Antibody Fv variants against bacterial fatty-acid synthase

Target, a bacterial fatty-acid synthase (possibly one domain of it): MDKTNQYRQIVKQVITQYSHLKPSHGNIRLDTIFDEAQDRYGLMQVGWDRGKRVRGNLIYITLSGEKVIVEYDGMDSGITQDLIDNGIPEADIILAFVPQQDSQLSA

Starting Fv, numbered sequentially along each chain: VH: QVQLVQSGAEVKKPGASVKVSCKAFGYTFTDYYIHWVRQAPGQGLEWVGWIDPENGKTNYAQKFQGRVTMTRDTSISTAYMELSRLRSDDTAVYYCARDYKLGLGLIIWGQGTMVTVSS VL: DIQMTQSPSSVSASVGDRVTIACRASESVGYDLNWYQQRPGKAPQLLIYAAVIRGSGVPSRFSGSGSGTDFTLTINSLQPEDFATYYCQQTDDYPFTFGGGTKLEIK

Folding the sequences together gives this model.
Amino acid sequence: MDKTNQYRQIVKQVITQYSHLKPSHGNIRLDTIFDEAQDRYGLMQVGWDRGKRVRGNLIYITLSGEKVIVEYDGMDSGITQDLIDNGIPEADIILAFVPQQDSQLSA
Amino acid sequence: QVQLVQSGAEVKKPGASVKVSCKAFGYTFTDYYIHWVRQAPGQGLEWVGWIDPENGKTNYAQKFQGRVTMTRDTSISTAYMELSRLRSDDTAVYYCARDYKLGLGLIIWGQGTMVTVSS
Amino acid sequence: DIQMTQSPSSVSASVGDRVTIACRASESVGYDLNWYQQRPGKAPQLLIYAAVIRGSGVPSRFSGSGSGTDFTLTINSLQPEDFATYYCQQTDDYPFTFGGGTKLEIK
Repeated sequence: MDKTNQYRQIVKQVITQYSHLKPSHGNIRLDTIFDEAQDRYGLMQVGWDRGKRVRGNLIYITLSGEKVIVEYDGMDSGITQDLIDNGIPEADIILAFVPQQDSQLSA
Repeated sequence: QVQLVQSGAEVKKPGASVKVSCKAFGYTFTDYYIHWVRQAPGQGLEWVGWIDPENGKTNYAQKFQGRVTMTRDTSISTAYMELSRLRSDDTAVYYCARDYKLGLGLIIWGQGTMVTVSS
Repeated sequence: DIQMTQSPSSVSASVGDRVTIACRASESVGYDLNWYQQRPGKAPQLLIYAAVIRGSGVPSRFSGSGSGTDFTLTINSLQPEDFATYYCQQTDDYPFTFGGGTKLEIK
């Protein structure tokens, strides 16, 4: 089984764990969105709170090559450790919201 | 730094009332609910209720309905819990705690306020 | 009111041991179950929410499992700082009841 397919299953599993959250405030559901054809995996919040519309992305992860790219992580605990705990090496996880590094110092 | 700072210990006689304060620092006070949880000496935790600081809406455990009043002052980022008609079995440490925005866990806790009810 | 029953009420263990603590709800709470740690003289601290998700900054040696009525907190490779009292709490229905606590003591 190729490494990328293992990563797909882990990413879906981790996001599914978060989809079990039941917000106690407002009328909000959490929807998983899994597009395996393009390797795009998300968790969305949808509903109403205090008379205001709530709609937004909580988690967004993509795969590219043999890397897992965390495009957005709205969870306080951070999703990276959950990915590591489920078998994705830290070296294969990229946080897209952190500048990857200024390579002019290394080159 | 996110923190909740509570008022000091209180000693009360049966039949009196107590009002405990909980001041929030380091976050937007109206974005999260404040829960109150108490713990009698040597005993476990007991949920009292919550307040939504944005609009003042509350939810109290039925056991406390009619004796507890939760309020807030958004201008000073402070929540209050008042418990009336005190009895000796109300002796406890009273905690305020902030909930997770989308989760159900109480991540930030005040230091606790000891309320002693004795004749 | 949903009753939460913890077992055992106390457990003695040594540094490096693996410990499990059980929590049973009187009716299904789905995944709406939190675990807290309370060290003597301190406020409780969140360990696990939604039955299985580690709170921010919580070491990976702590894990939660279960759903419905039966839940378990597992501590792998106990450390000296883990000797405390542990509480479960359901948040499925008001009032949000706690279990009676499990005191973890050094053997």

Every structure and outcome here reflects a computed prediction of the interface, not a laboratory measurement.

1. Light-chain Y31→Q came out far behind the starting design in the prediction. The tyrosine, in CDR-L1, had rested against target H20, whereas the glutamine candidate could not be placed reliably on the target. An aromatic ring probably suits the flat histidine better than a flexible amide does. The start remained the running best.

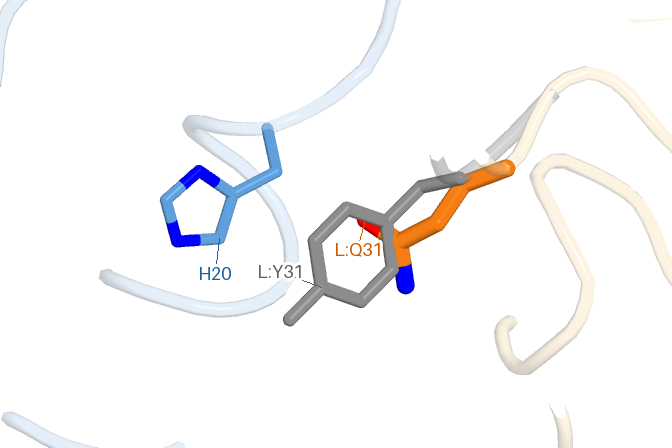
Light-chain Y31→Q beside target H20, with the old side chain in gray, the new one in orange and the target in blue. Each close-up shows one of several predicted models, with close polar atoms joined by dashes; the text follows the consensus of the predictions, so the two can differ.

2. Heavy-chain G103→S came out ahead and became the running best. This CDR-H3 glycine had grazed target L21 and S24. Serine also brushed target K22 and P23, and heavy-chain K101 gained a backbone hydrogen bond to target S24. Serine is less flexible than glycine, so it may have steadied the loop.

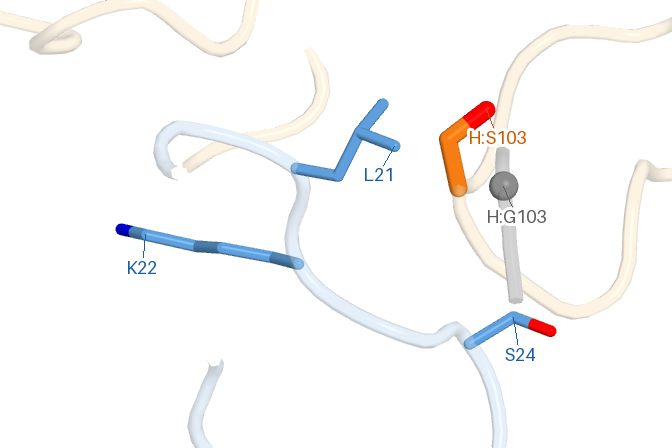
Heavy-chain G103→S with target L21, K22 and S24.

3. With heavy-chain D99→S, the candidate fell far behind the running best. The CDR-H3 aspartate had hydrogen-bonded to target S24, and with serine there was no dependable binding pose. Serine can form hydrogen bonds too, but it may lack the reach or charge needed here.

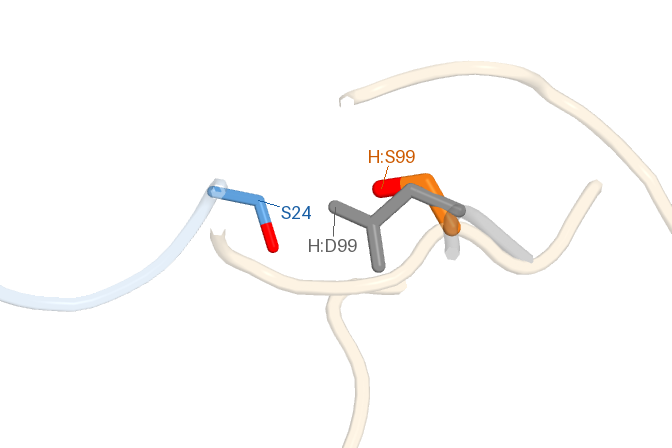
Heavy-chain D99→S near target S24, with the variant laid onto the earlier design's pose.

4. Heavy-chain L102→W finished about level and was not kept. Leucine in this CDR-H3 position had nestled against target L21, L58 and M75. Tryptophan retained those contacts, reached target P23 and Q45, and made a backbone-to-backbone hydrogen bond with target K22. Heavy-chain Y100 gained a hydrogen bond to target D76, but heavy-chain D99 and K101 lost bonds to target S24, perhaps cancelling the benefit of the larger ring.

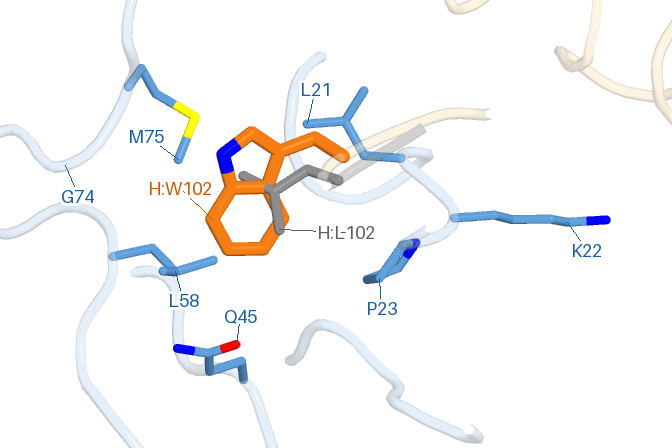
Heavy-chain L102→W among target L21, K22, P23, Q45, L58 and M75.

5. The prediction put light-chain I53→T behind the running best. Isoleucine in CDR-L2 had lain against target Y18 and L21, while the smaller, more polar threonine kept only Y18. A new contact between light-chain S60 and target Q81 apparently did not make up for the lost hydrophobic coverage.

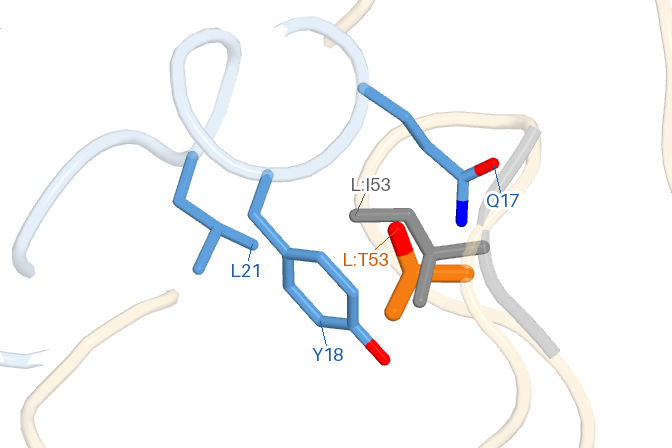
Light-chain I53→T with target Q17, Y18 and L21.

6. Heavy-chain Y32→T/Y100→W came out roughly even, leaving the running best unchanged. In CDR-H1, threonine met target H25 more fully than tyrosine had. In CDR-H3, tryptophan kept the backbone hydrogen bond to target S24 but gave up contact with target D76. Heavy-chain D99 switched its hydrogen bond from target S24 to H25, and heavy-chain K101 lost a backbone bond to S24. The mutations may each have been neutral, or may have offset one another.

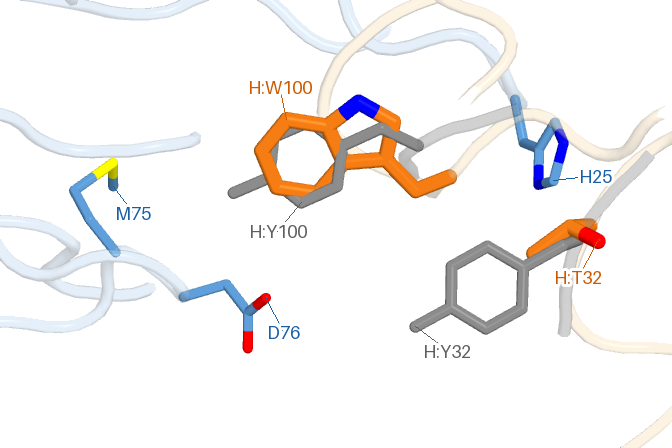
Heavy-chain Y32→T/Y100→W with target H25, M75 and D76.

7. Heavy-chain Y33→F/light-chain Y31→E landed behind. Phenylalanine in CDR-H1 still leaned on target H25, but the position's backbone hydrogen bond to it was gone. Glutamate only skimmed target H20, where tyrosine had made full contact. Hydrogen bonds also shifted: heavy-chain D31 and D99 gained them to target R50 and H25, respectively, while heavy-chain K101 lost one to target S24. A cost from removing the light-chain ring would agree with candidate 1, though this pair cannot settle the blame.

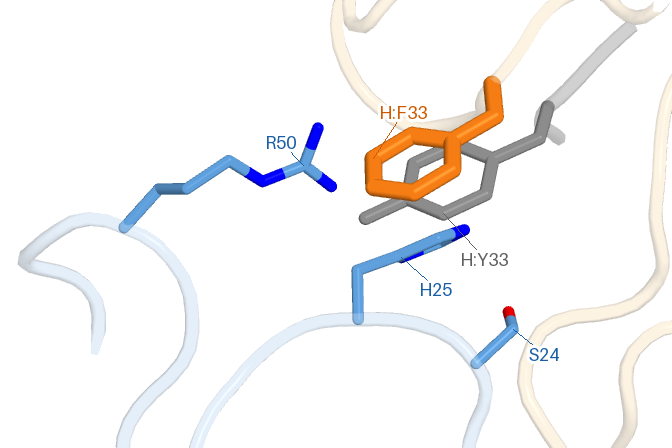
Heavy-chain Y33→F with target S24, H25 and R50.

8. Heavy-chain L102→D came out behind in the prediction. Leucine's contacts with target L21, L58 and M75 gave way to a carboxylate close to target D76. The heavy-chain D99 bond to target S24 also disappeared, as did the contact of light-chain S56 with target S77. Since tryptophan was tolerated, the likely problem was putting a negative charge by a hydrophobic patch with an acidic neighbor.

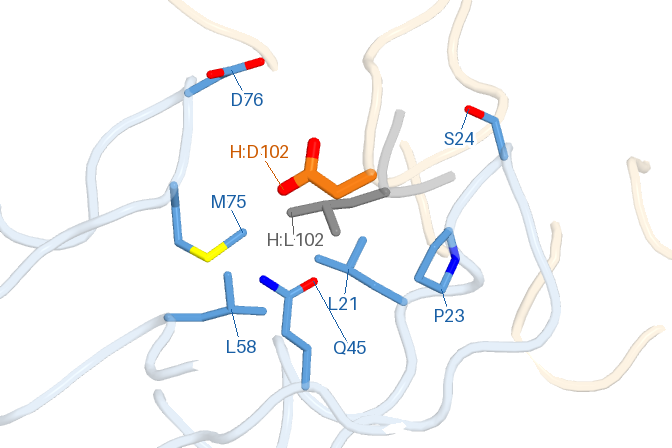
Heavy-chain L102→D among target residues including L21, L58, M75 and D76.

9. Light-chain D32→K/Y49→F ended far behind. The CDR-L1 aspartate had formed a salt bridge with target K22, and the framework tyrosine had sat against target L21. The candidate yielded no trustworthy pose. Repulsion between the new lysine and target K22 is plausible, but its effect cannot be separated from losing the tyrosine hydroxyl.

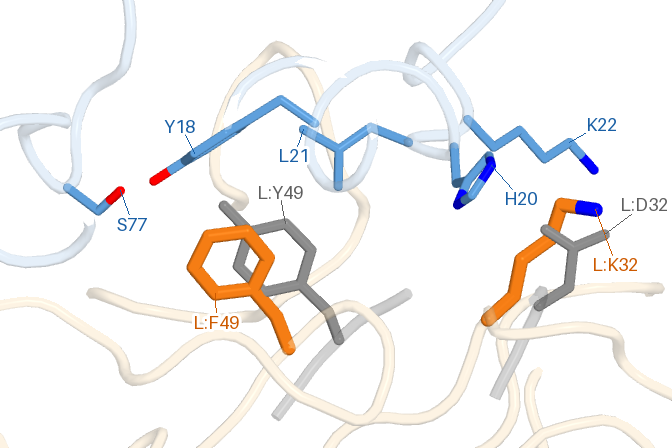
Light-chain D32→K/Y49→F with target Y18, H20, L21, K22 and S77.

10. Heavy-chain K101→G moved ahead and joined heavy-chain S103 in the running best. The CDR-H3 lysine had bonded to target S24 through its backbone, and glycine preserved that arrangement, although heavy-chain Y100 lost its own backbone bond to S24. The contacts do not explain the gain, but they suggest that the lysine side chain was dispensable.

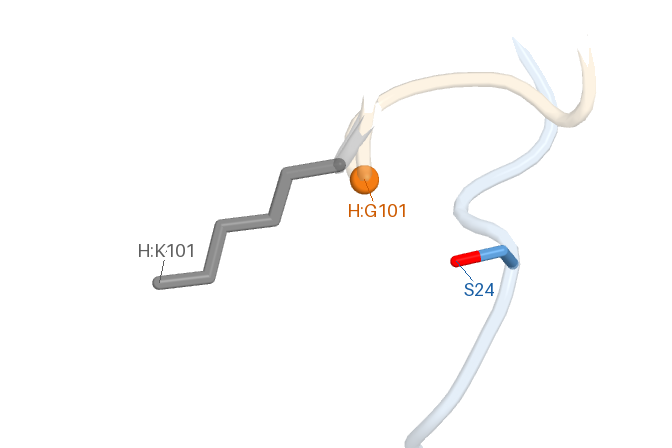
Heavy-chain K101→G beside target S24.

11. Heavy-chain L104→Q roughly tied with the running best and was not carried forward. Glutamine rested on target S24 as the CDR-H3 leucine had, and light-chain D92 gained a backbone hydrogen bond to target K22. Facing a polar serine, this position did not seem to need a hydrophobic side chain.

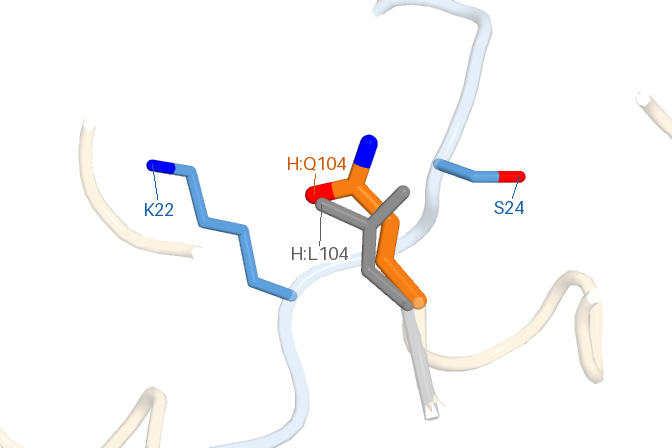
Heavy-chain L104→Q with target K22 and S24.

12. The candidate carrying heavy-chain E54→Y/L104→S came out ahead, and both mutations entered the running best. The CDR-H2 glutamate had contacted target R50 without a salt bridge. Tyrosine kept that contact, and its ring may suit arginine's flat, positively charged end. Serine only brushed target K22 and S24, where leucine had pressed against S24. At target K22, light-chain D92 gained a backbone hydrogen bond while light-chain D32 lost its salt bridge. Neither mutation was tried alone, so the credit belongs to the pair.

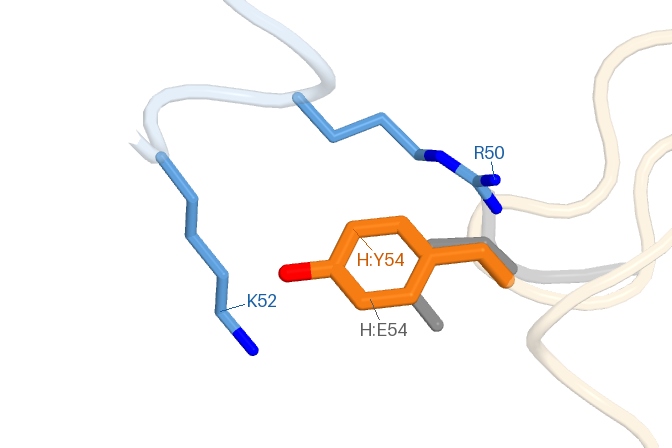
Heavy-chain E54→Y with target R50 and K52.

13. Heavy-chain Y100→H/light-chain R54→H made little difference in the prediction and was not kept. Tyrosine had lain against target D76 and hydrogen-bonded to its backbone, while histidine offered just a hydrogen bond to that residue. In CDR-L2, the other histidine retained the backbone bond to target S77 but lost arginine's salt bridge to target D85. That bridge seemed dispensable, at least in this combination.

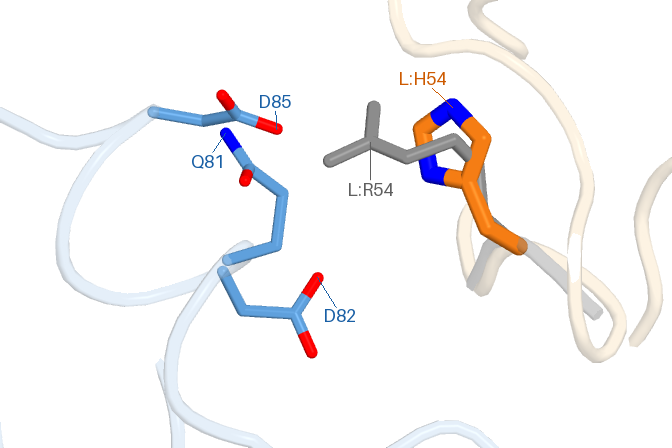
Light-chain R54→H with target Q81, D82 and D85.

14. Heavy-chain D52→T/I107→Q dropped far behind. The CDR-H2 aspartate had made a salt bridge with target R50, and the CDR-H3 isoleucine had only grazed target D76. Neither replacement engaged the target consistently. Elsewhere, heavy-chain L102 picked up target M75, and at target K22 the light-chain D32 bridge returned while the light-chain D92 backbone bond was lost. Removing the charged partner of R50 is the likeliest cause, although the glutamine could also have disturbed CDR-H3.

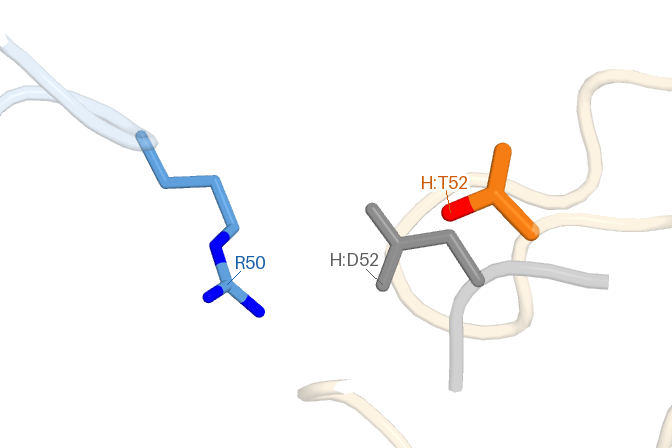
Heavy-chain D52→T beside target R50.

15. With heavy-chain Y33→W, the candidate came out behind. Tryptophan kept tyrosine's contact with target H25 and added target S24, and light-chain D32 regained its salt bridge to target K22. These gains leave the setback unexplained, though the bulkier ring may have fitted less comfortably.

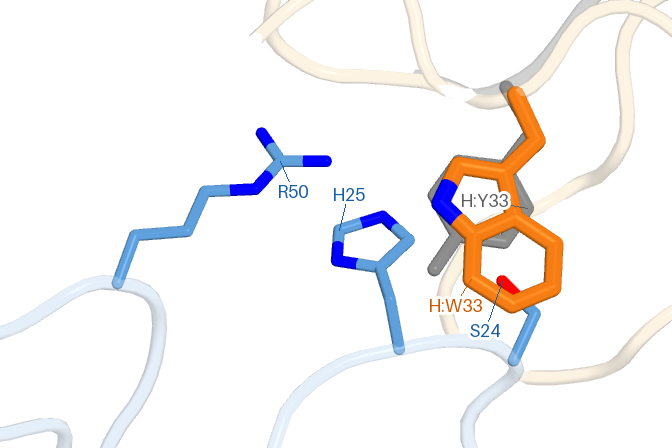
Heavy-chain Y33→W with target S24, H25 and R50.

16. Light-chain D32→W finished behind the running best. Like aspartate, tryptophan lay against target K22, and it added a hydrogen bond to the backbone of target H20. Even without a salt bridge in the running best, a small acidic residue may have suited the neighboring lysine better than a large neutral ring.

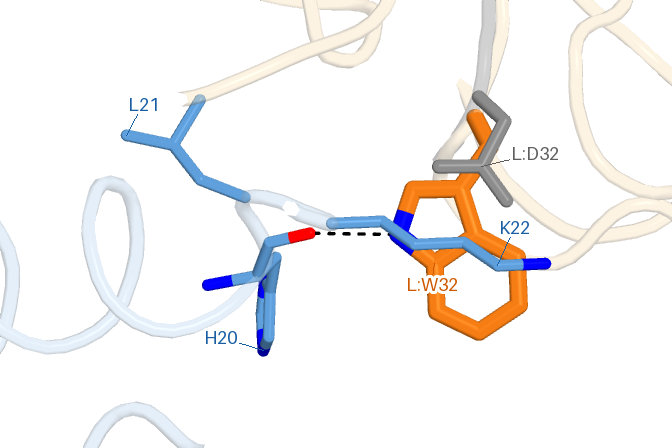
Light-chain D32→W with target H20, L21 and K22.

The best design overall was candidate 12, which carried heavy-chain E54→Y/K101→G/G103→S/L104→S and an unchanged light chain. It came out far ahead of the start, with a confidently predicted interface.

Final sequence: VH: QVQLVQSGAEVKKPGASVKVSCKAFGYTFTDYYIHWVRQAPGQGLEWVGWIDPYNGKTNYAQKFQGRVTMTRDTSISTAYMELSRLRSDDTAVYYCARDYGLSSGLIIWGQGTMVTVSS VL: DIQMTQSPSSVSASVGDRVTIACRASESVGYDLNWYQQRPGKAPQLLIYAAVIRGSGVPSRFSGSGSGTDFTLTINSLQPEDFATYYCQQTDDYPFTFGGGTKLEIK

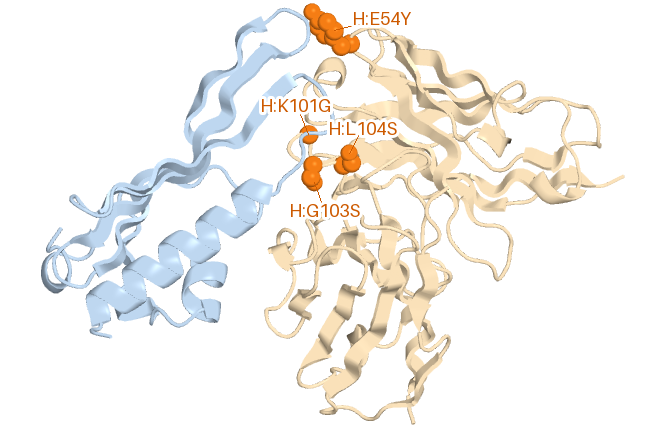
The whole final complex, with the target in pale blue, the binder in pale orange and the side chains that differ from the start as orange spheres.

The predictions favor a binder that holds the target's H20 to H25 stretch with both chains. On the heavy chain, that means aspartate at 99 as a hydrogen-bond partner for target S24, tyrosine at 33 against target H25, and small CDR-H3 residues, with glycine at 101 and serine at 103. Heavy-chain 102 is best kept hydrophobic near target L58, whereas 104 accepts polar side chains. At target R50, the favored arrangement is heavy-chain D52 for the salt bridge with Y54 alongside, though the evidence for each comes from paired mutations.

On the light chain, the predictions favor tyrosine at 31 against target H20, isoleucine at 53 near target Y18 and L21, and aspartate at 32 beside target K22. Light-chain D92, which was never varied, supplied the final salt bridge to that lysine.

They argue against placing like charges beside target D76 or K22, removing the acidic partners of target S24 or R50, and making light-chain 31 or 53 more polar. Extra bulk was no shortcut either: tryptophan at heavy-chain 33, heavy-chain 102 or light-chain 32 added contacts without improving predicted binding.